Substitutions in a nanobody against an LprI family lysozyme inhibitor

The surface this nanobody covers is mostly helical, edged by loops, and mixes nonpolar side chains with charged ones. It belongs to a lysozyme inhibitor LprI family protein from Neisseriaceae. All structures and binding effects described here are computed, and none is measured.

The target, possibly one domain of the protein: MFALSLSAPARAYDVEIYVDPRCKGLEGIDLADCSFHLREKAEADMKKLYRRAKAYTARKRHLRESQKLWEKFAQYECASQSLSSYAAIDFSFCYVRKMQHREKEIRRMYLYGADE

The starting nanobody: QVQLVESGGGLVQAGDSLRLSCAASGRTLSDYTVGWFRQALGKEREFVAVIYPLLDIAYYTDSVKGRFTISRDNAKNTVYLQMNSLKPEDTAVYYCARRNPSSGSFSRLKDDGNYWGQGTQVTVSS

Numbering is sequential along each chain, with no antibody scheme. Each mutant is built on and compared with the template, the best design so far. Residues are the binder's unless assigned to the target.

The first mutant carries p.Tyr52Phe and p.Ala58Leu in CDR2, and predicted affinity falls. One substitution removes a hydroxyl and the other adds nonpolar bulk. Neither the starting design nor the mutant is placed reliably on the target, so no contact can be blamed.

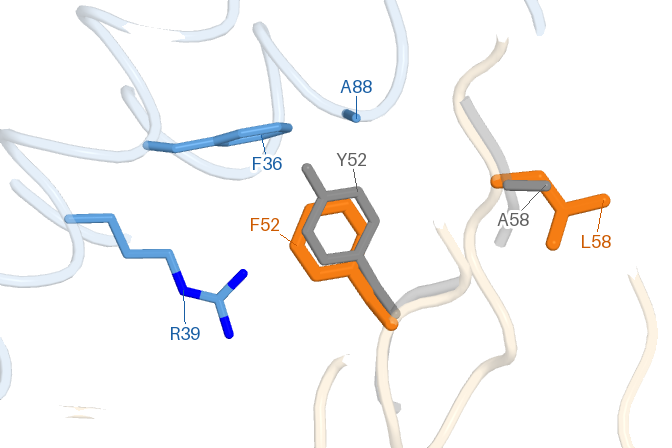
Substitutions p.Tyr52Phe and p.Ala58Leu appear with old side chains gray, new ones orange, and target Phe36, Arg39 and Ala88 blue. Each close-up shows one of several predicted models, with close polar atoms joined by dashes; only those that persist from model to model count as bonds in the text.

With p.Tyr59Lys in CDR2 and p.Ser107Asp in CDR3, predicted affinity also falls. Two neutral side chains become charged, but their partners are unknown because the binding mode remains uncertain.

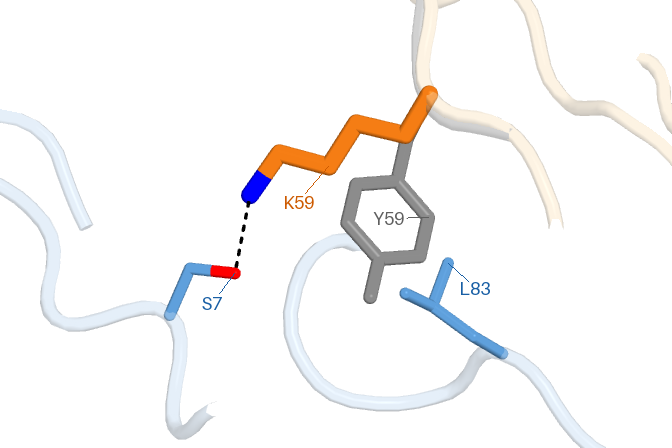
An overlay shows p.Tyr59Lys with target Ser7 and Leu83.

Pairing p.Tyr52Phe with p.Leu55Tyr lowers predicted affinity. CDR2 loses a hydroxyl at one site and gains a phenol ring at another, with no dependable complex to explain the result.

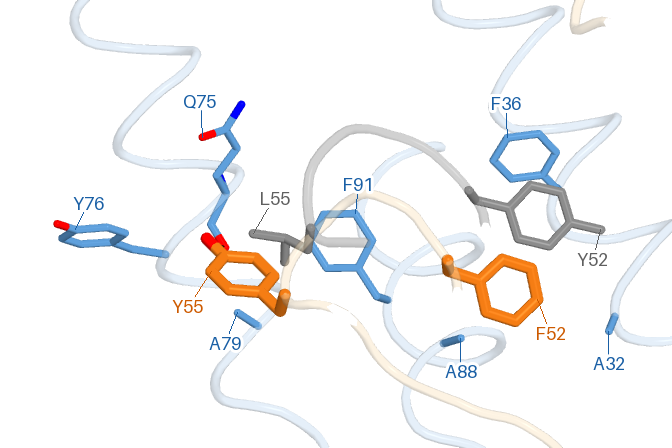
Target Phe36, Gln75 and Phe91 accompany p.Tyr52Phe and p.Leu55Tyr.

In CDR3, p.Ser105Asp and p.Phe106Met bring predicted affinity down. They add a negative charge and trade a ring for a flexible chain, and the placement stays unresolved.

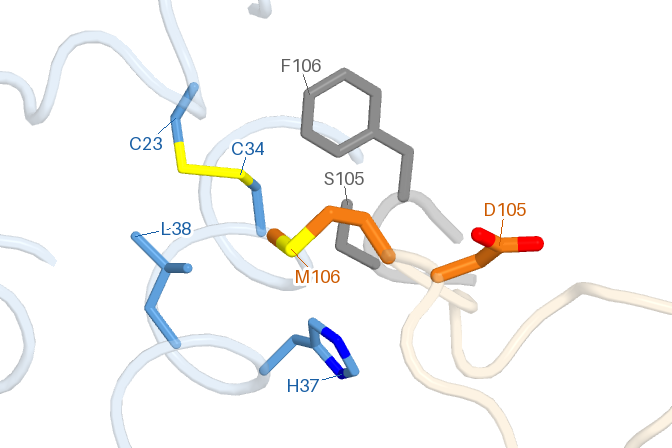
An overlay shows p.Ser105Asp and p.Phe106Met with target Cys34, His37 and Leu38.

Alone, p.Arg99Lys leaves predicted affinity about level. This CDR3 substitution keeps the positive charge and does not settle the binding mode. The starting design remains the template.

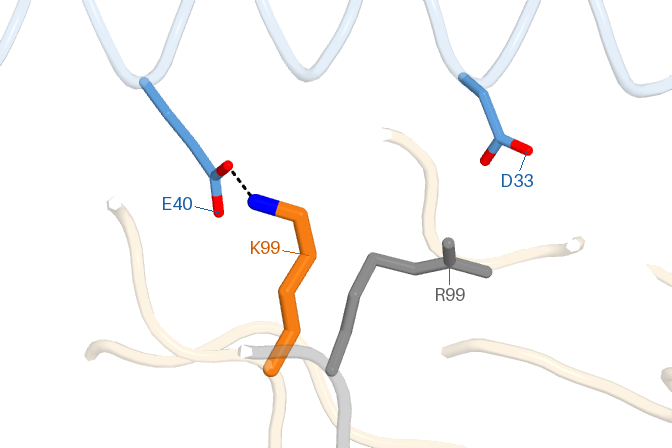
Target Asp33 and Glu40 are drawn with p.Arg99Lys.

With p.Leu55Pro in CDR2, predicted affinity rises sharply. The nanobody now adopts a well-defined position, with Pro55 against target Phe91. Proline restricts the backbone and offers a compact nonpolar ring, so it may hold the loop in a shape that fits this aromatic patch. This mutant becomes the template.

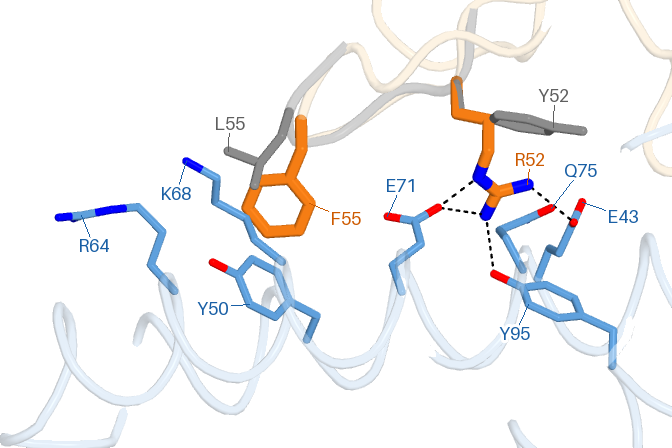
Substitution p.Leu55Pro appears with target Arg39, Gln75, Ala79 and Phe91.

Next come p.Tyr59Trp and p.Ser107Arg, and predicted affinity falls steeply. Tyr59 rests on target Gly28, Ile29 and Ala32; tryptophan keeps these and also reaches target Ser85, Tyr86 and Ile89. Ser107 touches target Ile29 and hydrogen-bonds to target Asp30 and Asp33, whereas arginine finds no lasting partner despite its complementary charge. Either larger side chain may be hard to accommodate, but their effects cannot be separated.

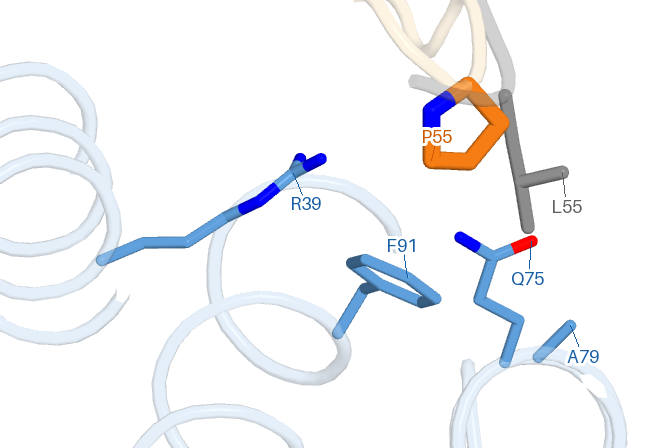
Target Gly28, Ile29, Ala32, Tyr86 and Ile89 are shown around p.Tyr59Trp.

Combining p.Leu54Lys with p.Ser107Gly raises predicted affinity. Position 54, in CDR2, keeps its backbone hydrogen bond to target Arg39, while Gly107 gives up the serine's contacts. The contacts do not explain the gain, though lysine may suit solvent exposure and glycine may relax CDR3. Losing the serine's bonds therefore seems an incomplete explanation for the preceding mutant. Both substitutions enter the template.

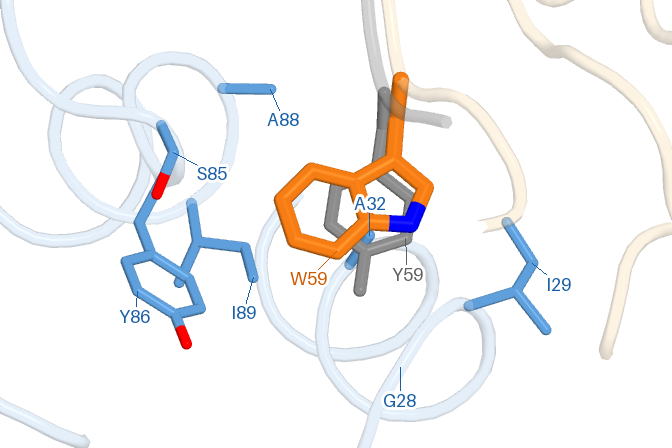
An overlay shows p.Ser107Gly, with no target residue near enough to draw.

For p.Thr33Pro in CDR1 with p.Ser103Arg in CDR3, predicted affinity is essentially unchanged. Proline sits more fully against target Phe36 than threonine does, and neither residue at 103 holds a contact. Elsewhere, Lys65 gains a hydrogen bond to target Ser85. Target Asp33 loses its bonds with Tyr52 but gains a salt bridge from Arg99 and a hydrogen bond from Ser105. These exchanges may cancel, and the template is kept.

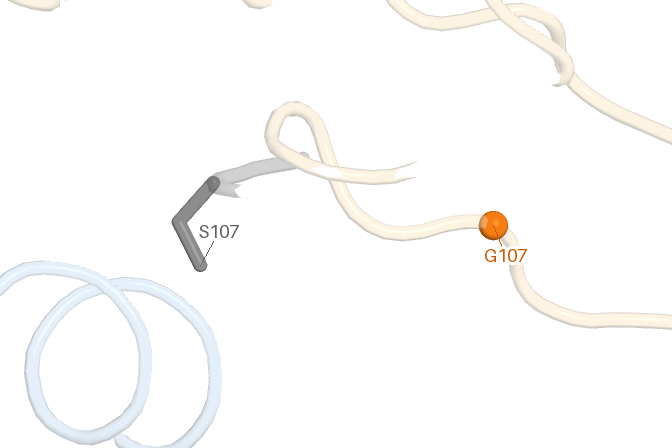
Substitution p.Thr33Pro is drawn beside target Phe36.

The mutant with p.Lys54Gly and p.Leu109Lys shows a large fall in predicted affinity. Gly54 retains the backbone bond to target Arg39. In CDR3, Leu109 grazes target Asp33, but lysine makes no stable contact, and that aspartate gains a salt bridge with Arg99 while losing a hydrogen bond from Tyr52. A looser CDR2 or the rearrangement around the aspartate could be responsible.

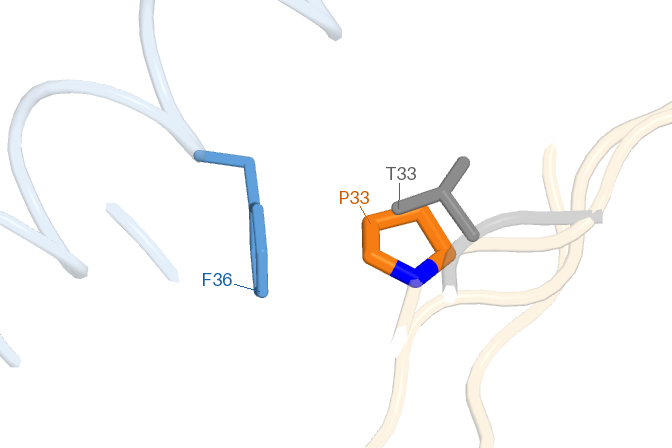
Target Arg39 appears with p.Lys54Gly.

When p.Arg99Lys is joined by p.Arg108Gly, predicted affinity falls. CDR3 loses the salt bridges from Arg99 to target Glu40 and from Arg108 to target Asp30. The shorter lysine has no steady partner, and glycine only brushes the aspartate. Poorer pairing with these acids is a plausible cause, although neither substitution is isolated on this template.

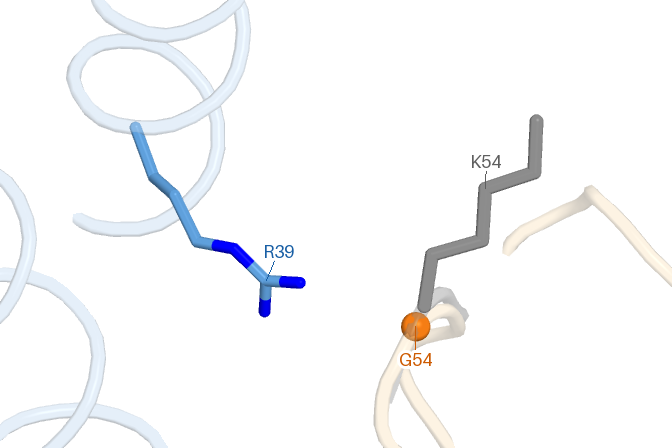
An overlay shows p.Arg108Gly with target Asp30.

Introducing p.Pro55Phe and p.Tyr59Phe sends predicted affinity far down. Phe55 extends beyond target Phe91 to target Arg39, Gln75 and Tyr95, while Phe59 keeps the tyrosine's packing. Lys54 gains a salt bridge to target Glu43 but loses its backbone bond to target Arg39. The wider contact may come at the cost of the loop's shape, though the missing hydroxyl at 59 could contribute.

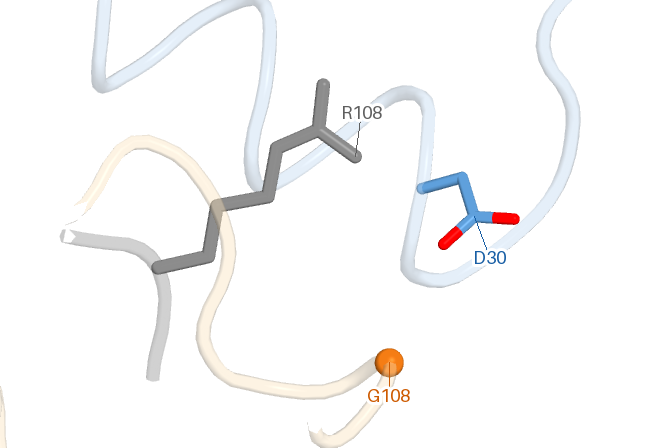
Substitution p.Tyr59Phe appears among target Gly28, Ile29, Ala32, Tyr86 and Ile89.

The single CDR2 substitution p.Pro53Asn lowers predicted affinity. The backbone hydrogen bond to target Arg39 survives, but packing against target Phe36 disappears. A polar, more flexible asparagine is probably a poorer match for that aromatic ring.

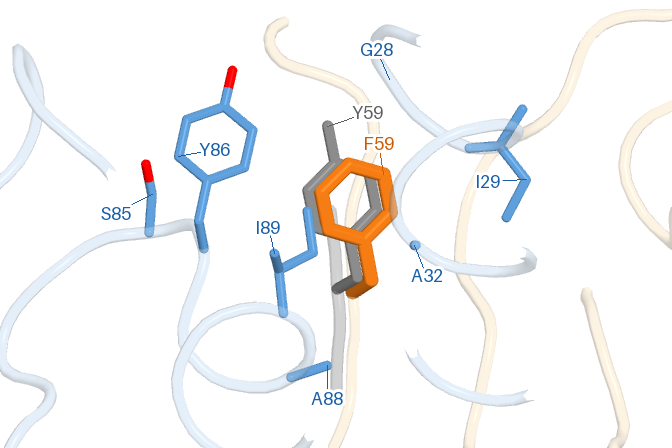
Target Phe36 is drawn with p.Pro53Asn.

With p.Ala58Pro and p.Phe106Lys, predicted affinity rises. Position 58 just grazes target Ala88 before and after, Lys106 has less contact with target His37 than phenylalanine does, and Arg99 loses its salt bridge to target Glu40. These contacts do not account for the rise; a stiffer CDR2 or a better-solvated CDR3 might. The template takes both substitutions.

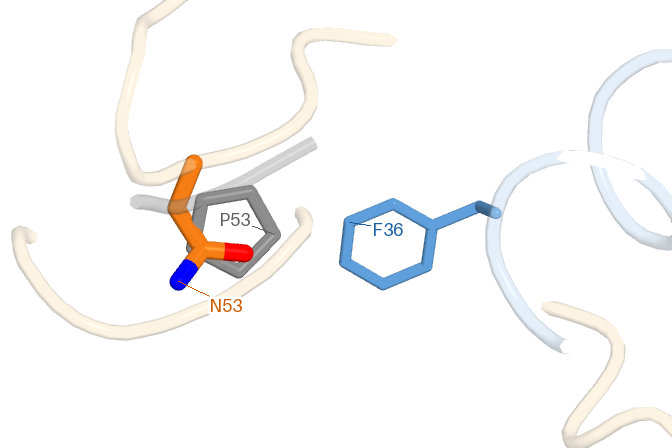
Substitution p.Phe106Lys is shown with target Asp33, His37 and Glu40.

For p.Tyr52Phe with p.Ile57Val, both in CDR2, predicted affinity falls greatly. Phe52 still lies against target Ala32 and Phe36 but lacks the hydroxyl that bonds to the side chain and backbone of target Asp33. Ile57 covers target Ala87, Ala88 and Phe91, whereas the shorter valine only skims target Ala88. The nanobody shifts, parting Pro53 from target Arg39, Pro55 from target Phe91 and Tyr59 from target Gly28. Thr33 gains hydrogen bonds to target Glu40, but Lys54 approaches the like-charged target Arg39. Either small deletion may remove an anchor, and the template stands.

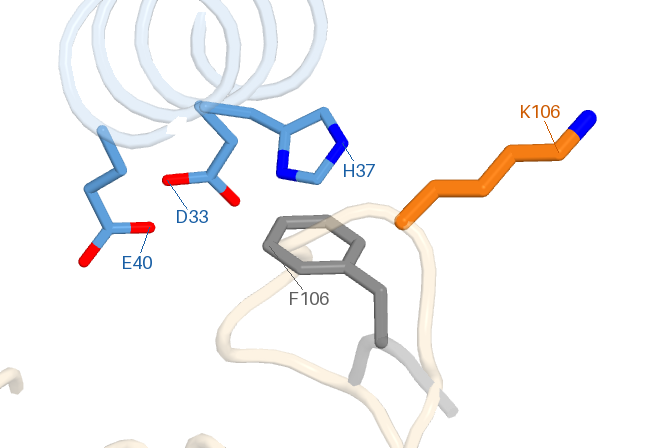
Target Ala32, Asp33, Phe36, Ala88 and Phe91 accompany p.Tyr52Phe and p.Ile57Val.



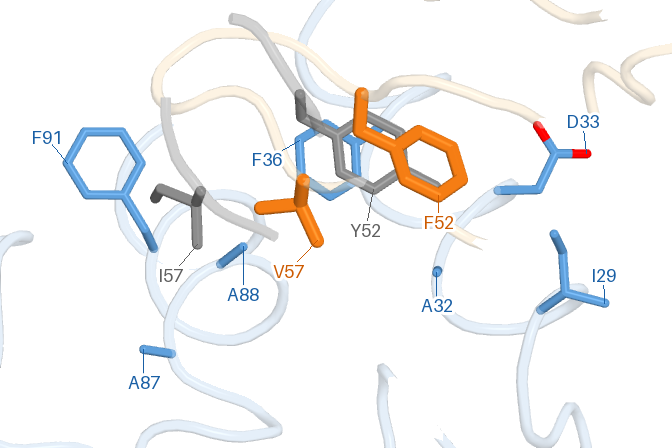
The close-up of p.Tyr52Phe and p.Ile57Val includes target Ile29 and Ala87.

The best design carries p.Leu54Lys, p.Leu55Pro, p.Ala58Pro, p.Phe106Lys and p.Ser107Gly. Its predicted affinity is far above that of the starting design, and its interface is modelled with confidence.

Its sequence: QVQLVESGGGLVQAGDSLRLSCAASGRTLSDYTVGWFRQALGKEREFVAVIYPKPDIPYYTDSVKGRFTISRDNAKNTVYLQMNSLKPEDTAVYYCARRNPSSGSKGRLKDDGNYWGQGTQVTVSS

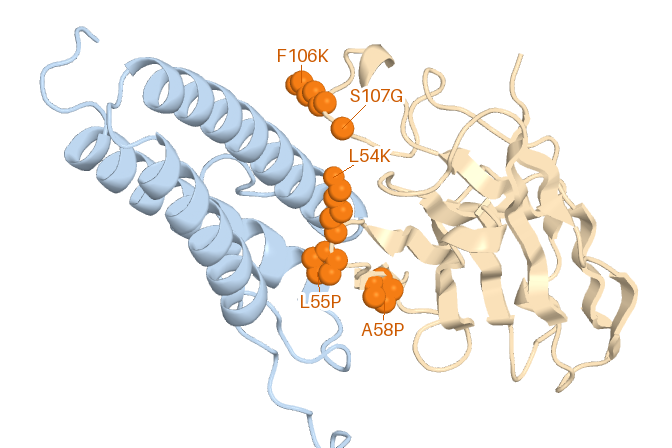
The whole complex shows the target in pale blue, the binder in pale orange and the substituted side chains as orange spheres.

The predictions favor an interface carried by a compact, constrained CDR2. They want proline at 55 against target Phe91, the clearest single gain, and proline at 53 against target Phe36, with the backbone at 53 and 54 bonding to target Arg39. Paired substitutions suggest keeping tyrosine at 52 for target Asp33, isoleucine at 57 for target Ala87, Ala88 and Phe91, and tyrosine at 59 over target Gly28, Ile29 and Ala32. Around this core, framework Phe47 and Lys65 meet target Ile29 and Ser85 respectively, the Leu109 backbone bonds to target Asp33, and Lys110 pairs with target Asp30. Lysines at 54 and 106, Pro58 and Gly107 are favored in the pairs tested. The predictions argue against aromatic bulk at 55, a polar residue at 53, trimming 52 and 57 together, and enlarging side chains merely to add contacts.